Student: The target is a GIY-YIG domain-containing protein from unclassified Candidatus Saccharibacteria: MSLKAYFTSDQFYDMDGPHTSVEPLLKKSGVYLITTRHQDNTHKVIDVGESHNVHERVSSHDRSQEWQKHIADTLYVSTLYCNEQTRMIIEQQLRMFHKPPVGVR

The starting binder is a nanobody: QVQLQESGGGLVQAGGSLRLSCAASRSIFRRYDMNWYRQPPGMQRELVATINLFSAADYADSVKGRFTISRDRARNTVYLQMNSLKPEDTGVYYCNAEGYTRSGRRDGDYWGQGTQVTVSS

How does it sit?

Tutor: Every structure and outcome here is computed, not measured. Numbering is sequential along each chain. In CDR2, Phe54 rests among target residues including Trp67, Leu75 and Val77, with a backbone hydrogen bond to target Val22. CDR1 meets target Ser64, Gln68, Ile71 and Thr74, while CDR3 reaches target Gln65 and Lys69.

Student: The first trial is p.Phe54Leu, at that CDR2 site. Does binding increase, decrease or stay unchanged?

Tutor: Predicted binding increases, and the edit is kept. Leucine retains the backbone bond and most neighbours, losing target Ser21, Ile34 and Val58. The smaller side chain may fit more comfortably.

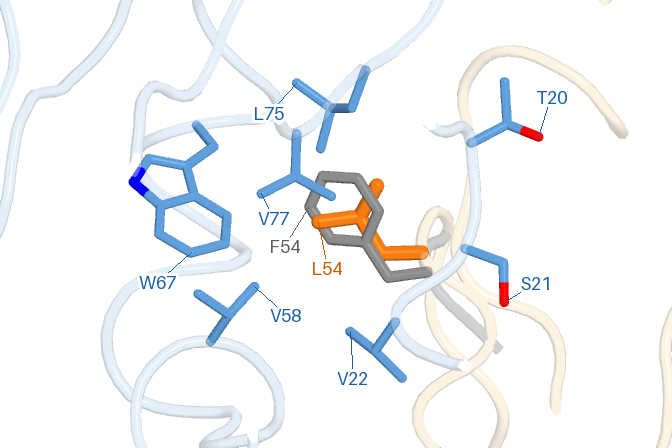
The p.Phe54Leu site is shown with target Trp67, Leu75 and Val77 (old side chain gray, new orange, target blue). Here and below, any dashes link polar atoms that lie close in one sampled model; the text counts only contacts that most of the models share.

Student: In CDR2, Asn52 touches target His61, and Ser55 target Ser21. How does p.Asn52Leu with p.Ser55Val compare with the best design so far?

Tutor: It probably underperforms. No reliable pose emerges, and neither edit can be blamed alone.

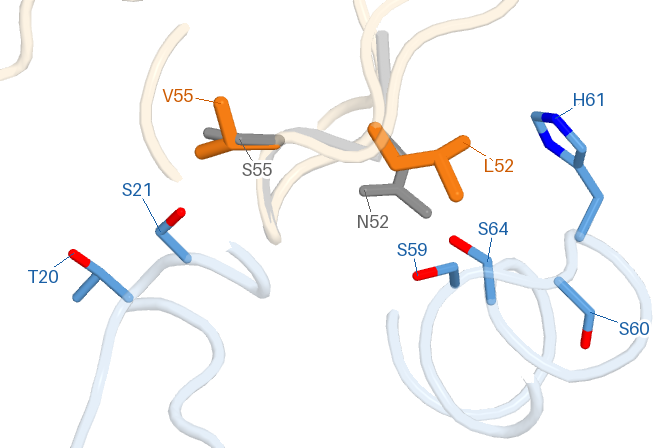
Edits p.Asn52Leu and p.Ser55Val appear with target Ser21 and His61.

Student: Binder Leu53 lies against target Leu75. How does p.Leu53Arg look?

Tutor: Very poor: predicted binding deteriorates sharply, with no dependable pose. A charge probably suits this nonpolar contact badly.

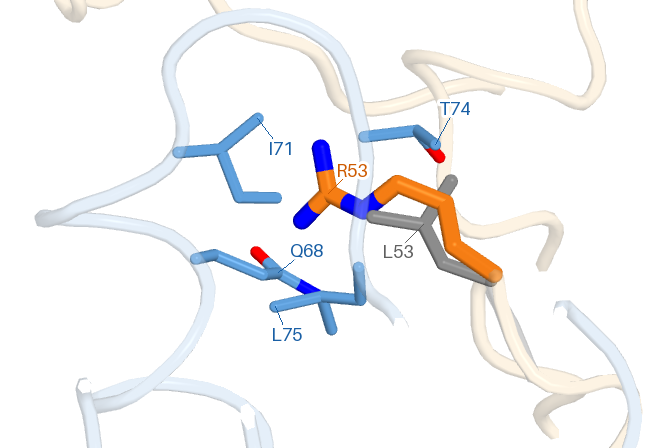
Edit p.Leu53Arg appears with target Ile71 and Leu75.

Student: In CDR1, Arg31 touches target Ile71 and hydrogen-bonds to its backbone. What does p.Arg31Ile do to binding?

Tutor: It is predicted to decrease. Isoleucine still touches Ile71, but its side chain cannot donate the hydrogen bond, a likely cause, although other contacts also shift.

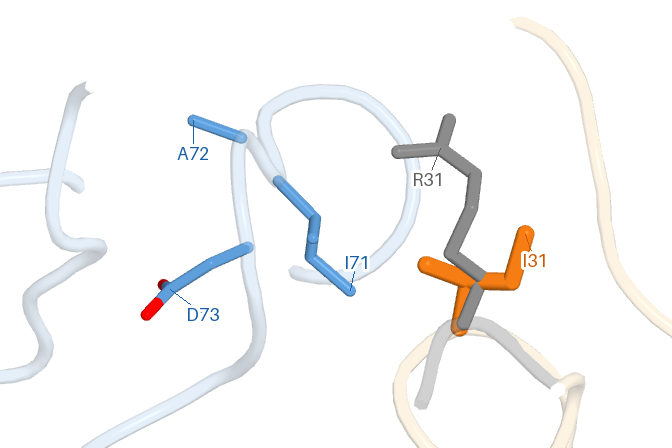
Edit p.Arg31Ile appears with target Ile71 and Ala72.

Student: Back at the leucine beside target Leu75, how does p.Leu53Lys compare?

Tutor: It probably underperforms by a wide margin, and its placement is uncertain. As with arginine, burying a positive charge may be the cost.

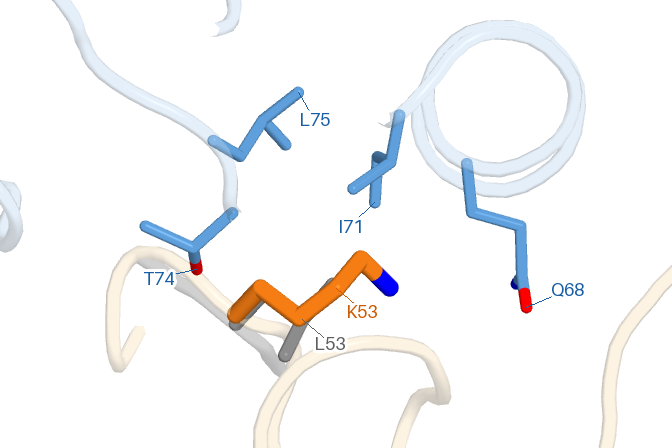
Edit p.Leu53Lys appears with target Ile71 and Leu75.

Student: In CDR3, Glu98 only grazes target Gln68. How does p.Glu98Met look?

Tutor: Unremarkable, with predicted binding about unchanged, so glutamate stays. Methionine also just brushes Gln68. Binder Arg30 gains a salt bridge to target Asp73 but nears the like-charged target Arg37, effects that may cancel.

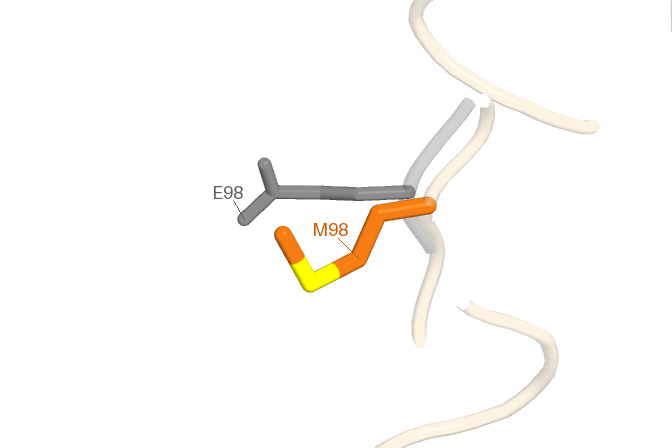
Edit p.Glu98Met appears with no target residue close enough to draw.

Student: In CDR1, Arg30's backbone hydrogen-bonds to target Thr74, and Asp33 bonds to target Gln68. What is the effect of p.Arg30Leu with p.Asp33Asn?

Tutor: Predicted binding increases, and both carry forward. Leu30 keeps the backbone bond and adds packing against Thr74, while Asn33 bonds to target Ser64. Binder Arg31 gains a backbone bond to target Gln68, and binder Asp58 meets target His61. Either edit could be responsible.

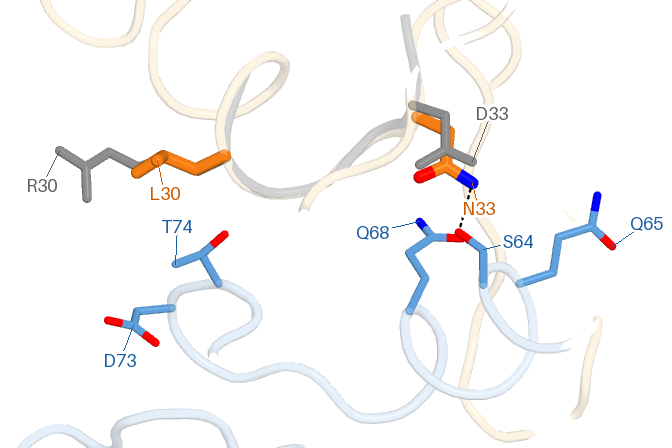
Edits p.Arg30Leu and p.Asp33Asn appear with target Ser64, Gln68 and Thr74.

Student: With Leu30 now against target Thr74, how does p.Leu30Gln compare?

Tutor: It probably underperforms. The backbone bond survives but the packing goes, suggesting that leucine's nonpolar contact is useful.

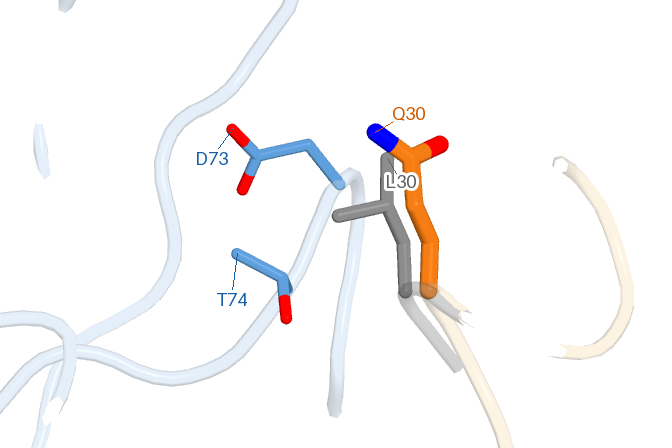
Edit p.Leu30Gln appears with target Asp73 and Thr74.

Student: Binder Leu54 nestles against target Trp67, Leu75, Tyr76 and Val77. How does p.Leu54His look?

Tutor: Very poor: modelled binding falls steeply, and no trustworthy pose remains. A polar ring is probably unwelcome in this hydrophobic pocket.

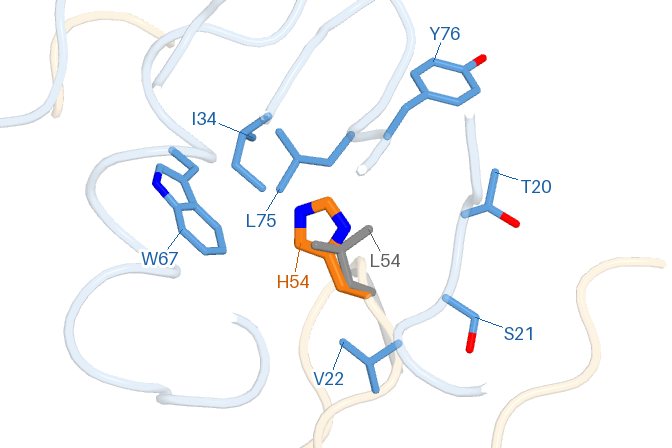
Edit p.Leu54His is overlaid on the earlier pose with target Trp67 and Leu75.

Student: In CDR3, Tyr100 touches target Gln65 and Lys69. How would you classify p.Tyr100Thr?

Tutor: Predicted binding is essentially unchanged, so tyrosine stays. Threonine keeps only Lys69, but binder Glu98 gains a hydrogen bond to Gln65, perhaps compensating.

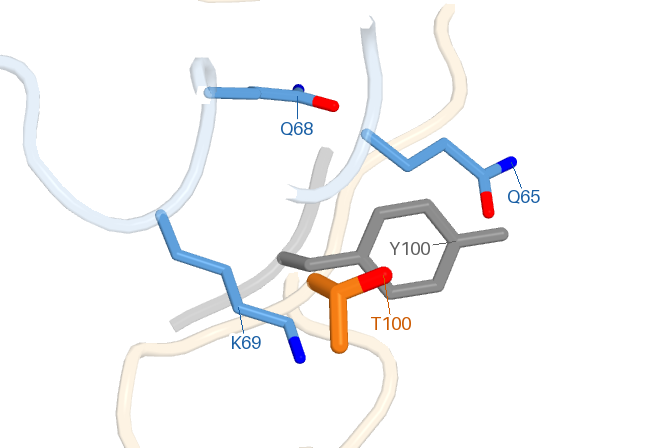
Edit p.Tyr100Thr appears with target Gln65 and Lys69.

Student: Binder Leu54 occupies the pocket, while Ala56 touches target Ser59 and bonds through its backbone to target His61. How does p.Leu54Phe with p.Ala56Gly compare?

Tutor: It probably matches the best design so far, and is not kept. Phenylalanine regains its wider contacts, while glycine keeps the bond but loses Ser59. Binder Asn52 gains hydrogen bonds to the target backbone. A more flexible loop might accommodate the ring.

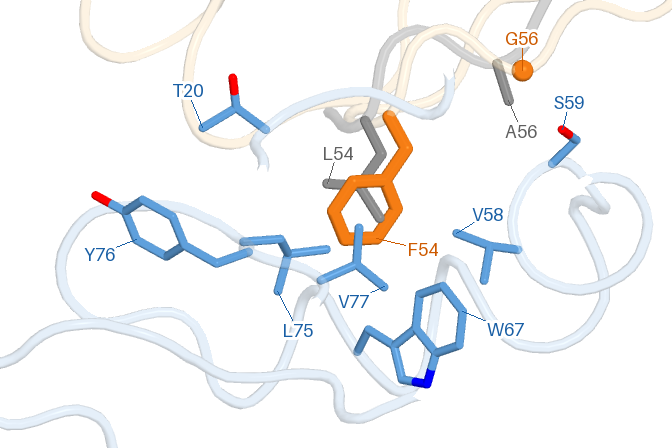
Edits p.Leu54Phe and p.Ala56Gly appear with target Ser59, Trp67 and Leu75.

Student: Binder Asn52 touches target His61 and Ser64, and Ala56 still meets target Ser59 and His61. How does p.Asn52Phe with p.Ala56Lys look?

Tutor: Poor; predicted binding deteriorates. Those contacts vanish: Phe52 meets target Arg63 instead, and Lys56 just skims target Val22. Added bulk may displace the loop, though the edits cannot be separated.

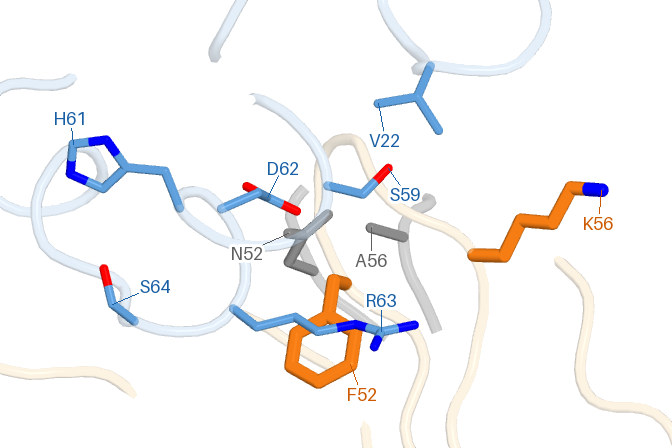
Edits p.Asn52Phe and p.Ala56Lys appear with target Val22, His61 and Arg63.

Student: At that same asparagine, beside target His61 and Ser64, what does p.Asn52Thr do?

Tutor: Computed binding increases, and the edit is kept. Threonine holds both contacts, while binder Thr50 gains a hydrogen bond to His61 and binder Leu53 reaches target Gln68. A compact, branched side chain may settle the loop.

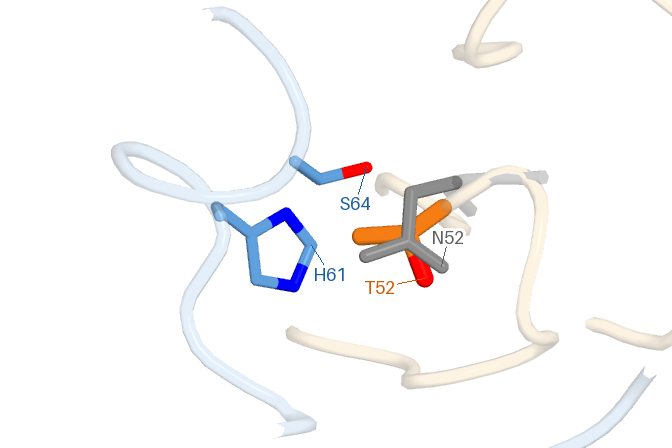
Edit p.Asn52Thr appears with target His61 and Ser64.

Student: Binder Leu53 now touches target Gln68 and Leu75. How does p.Leu53Ile compare?

Tutor: It probably outperforms the best design so far, and replaces it. Isoleucine has the same neighbours, so the contacts don't explain the gain.

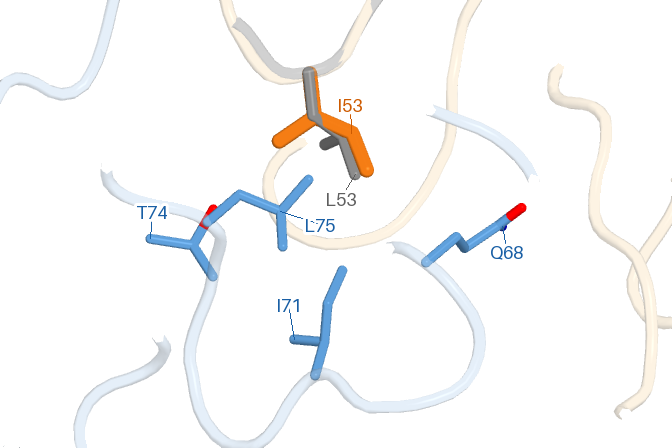
Edit p.Leu53Ile appears with target Gln68 and Leu75.

Student: Binder Tyr100 now only brushes target Gln68 and Lys69. How does p.Tyr100Phe look?

Tutor: Promising: predicted binding improves, and the edit stays. Phenylalanine packs against both, perhaps sitting closer without the hydroxyl. Binder Glu98 gains hydrogen bonds to target His61 and Gln65, while binder Ala56 loses its bond to His61.

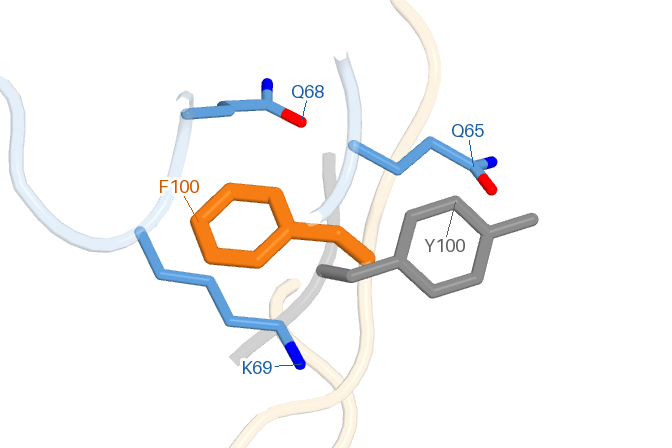
Edit p.Tyr100Phe appears with target Gln68 and Lys69.

Student: What is the effect of p.Leu54Arg, where leucine meets target Trp67, Leu75 and Val77?

Tutor: Predicted binding decreases greatly, and the binder cannot be placed reliably. The pocket probably cannot repay the cost of stripping water from a charge.

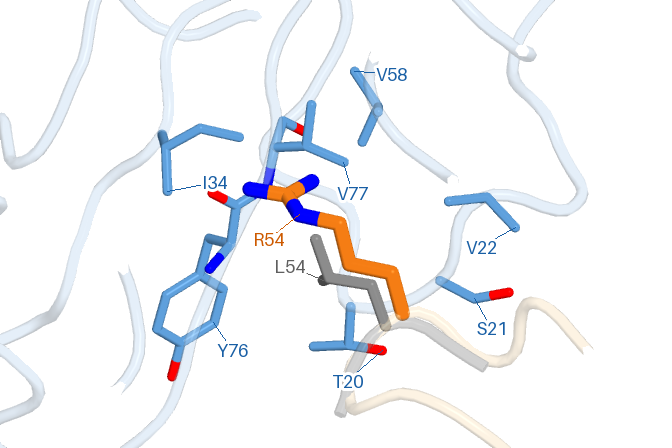
Edit p.Leu54Arg is overlaid on the earlier pose with target Val22 and Val77.

Student: In CDR3, Arg102 lies against target Lys69. How does p.Arg102Phe compare?

Tutor: It probably performs about equally, so arginine stays. Phenylalanine touches Lys69 too, suggesting that charge matters little here.

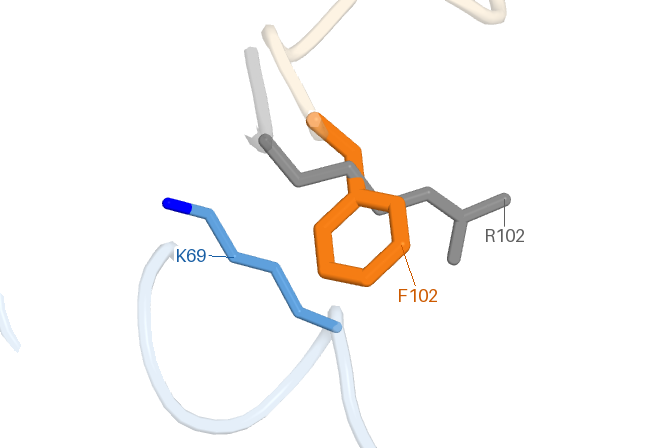
Edit p.Arg102Phe appears with target Lys69.

Student: Binder Leu54 still sits against target Trp67, Leu75 and their neighbours. How does p.Leu54Phe look alone?

Tutor: Poor; predicted binding deteriorates, and leucine stays. The ring adds target Ile34 and Val58, but those contacts may reflect crowding, consistent with the first trial.

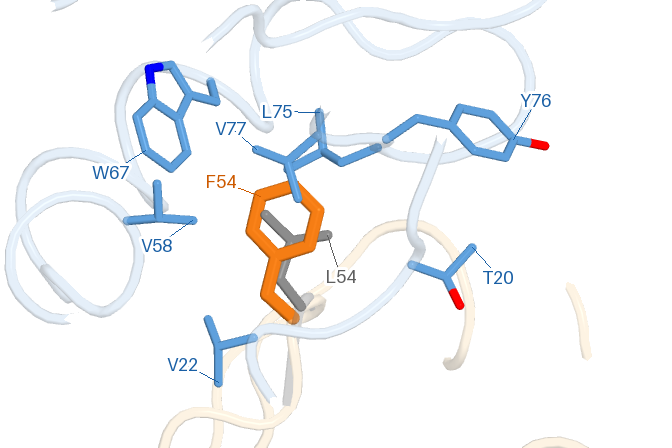
Edit p.Leu54Phe appears with target Val58, Trp67 and Leu75.

Student: Which design is best overall?

Tutor: The one carrying p.Arg30Leu, p.Asp33Asn, p.Asn52Thr, p.Leu53Ile, p.Phe54Leu and p.Tyr100Phe, predicted to be far better than the start: QVQLQESGGGLVQAGGSLRLSCAASRSIFLRYNMNWYRQPPGMQRELVATITILSAADYADSVKGRFTISRDRARNTVYLQMNSLKPEDTGVYYCNAEGFTRSGRRDGDYWGQGTQVTVSS

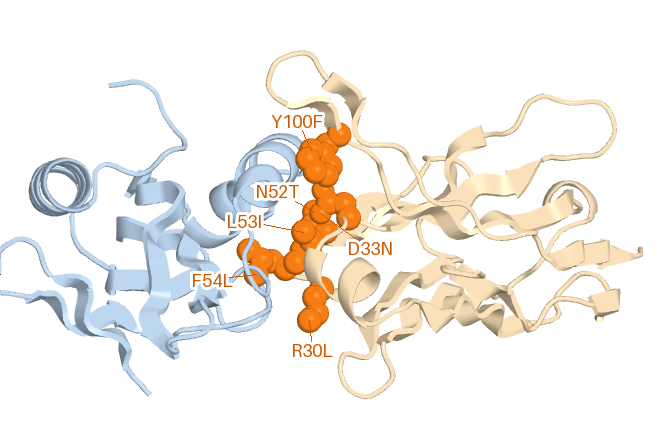
The final complex shows the target in pale blue and the binder in pale orange, with changed side chains as orange spheres.

Student: What does this target want from a binder?

Tutor: The predictions favor an aliphatic CDR2 core: Leu54 in the pocket around target Trp67, backbone-bonded to target Val22, and Ile53 against target Leu75, with compact Thr52 alongside. In CDR1 they favor nonpolar Leu30 against target Thr74 and Arg31 bonding to the target backbone; Asn33's separate contribution is unknown. In CDR3 they favor Phe100 against target Gln68 and Lys69, while binder positions 98 and 102 tolerate the swaps tried.

Above all, they disfavor positive charge at binder positions 53 and 54, and histidine at 54. They also discourage enlarging 52 together with 55 or 56, and prefer leucine to phenylalanine at 54 beside Ala56, even though the ring touches more of the target.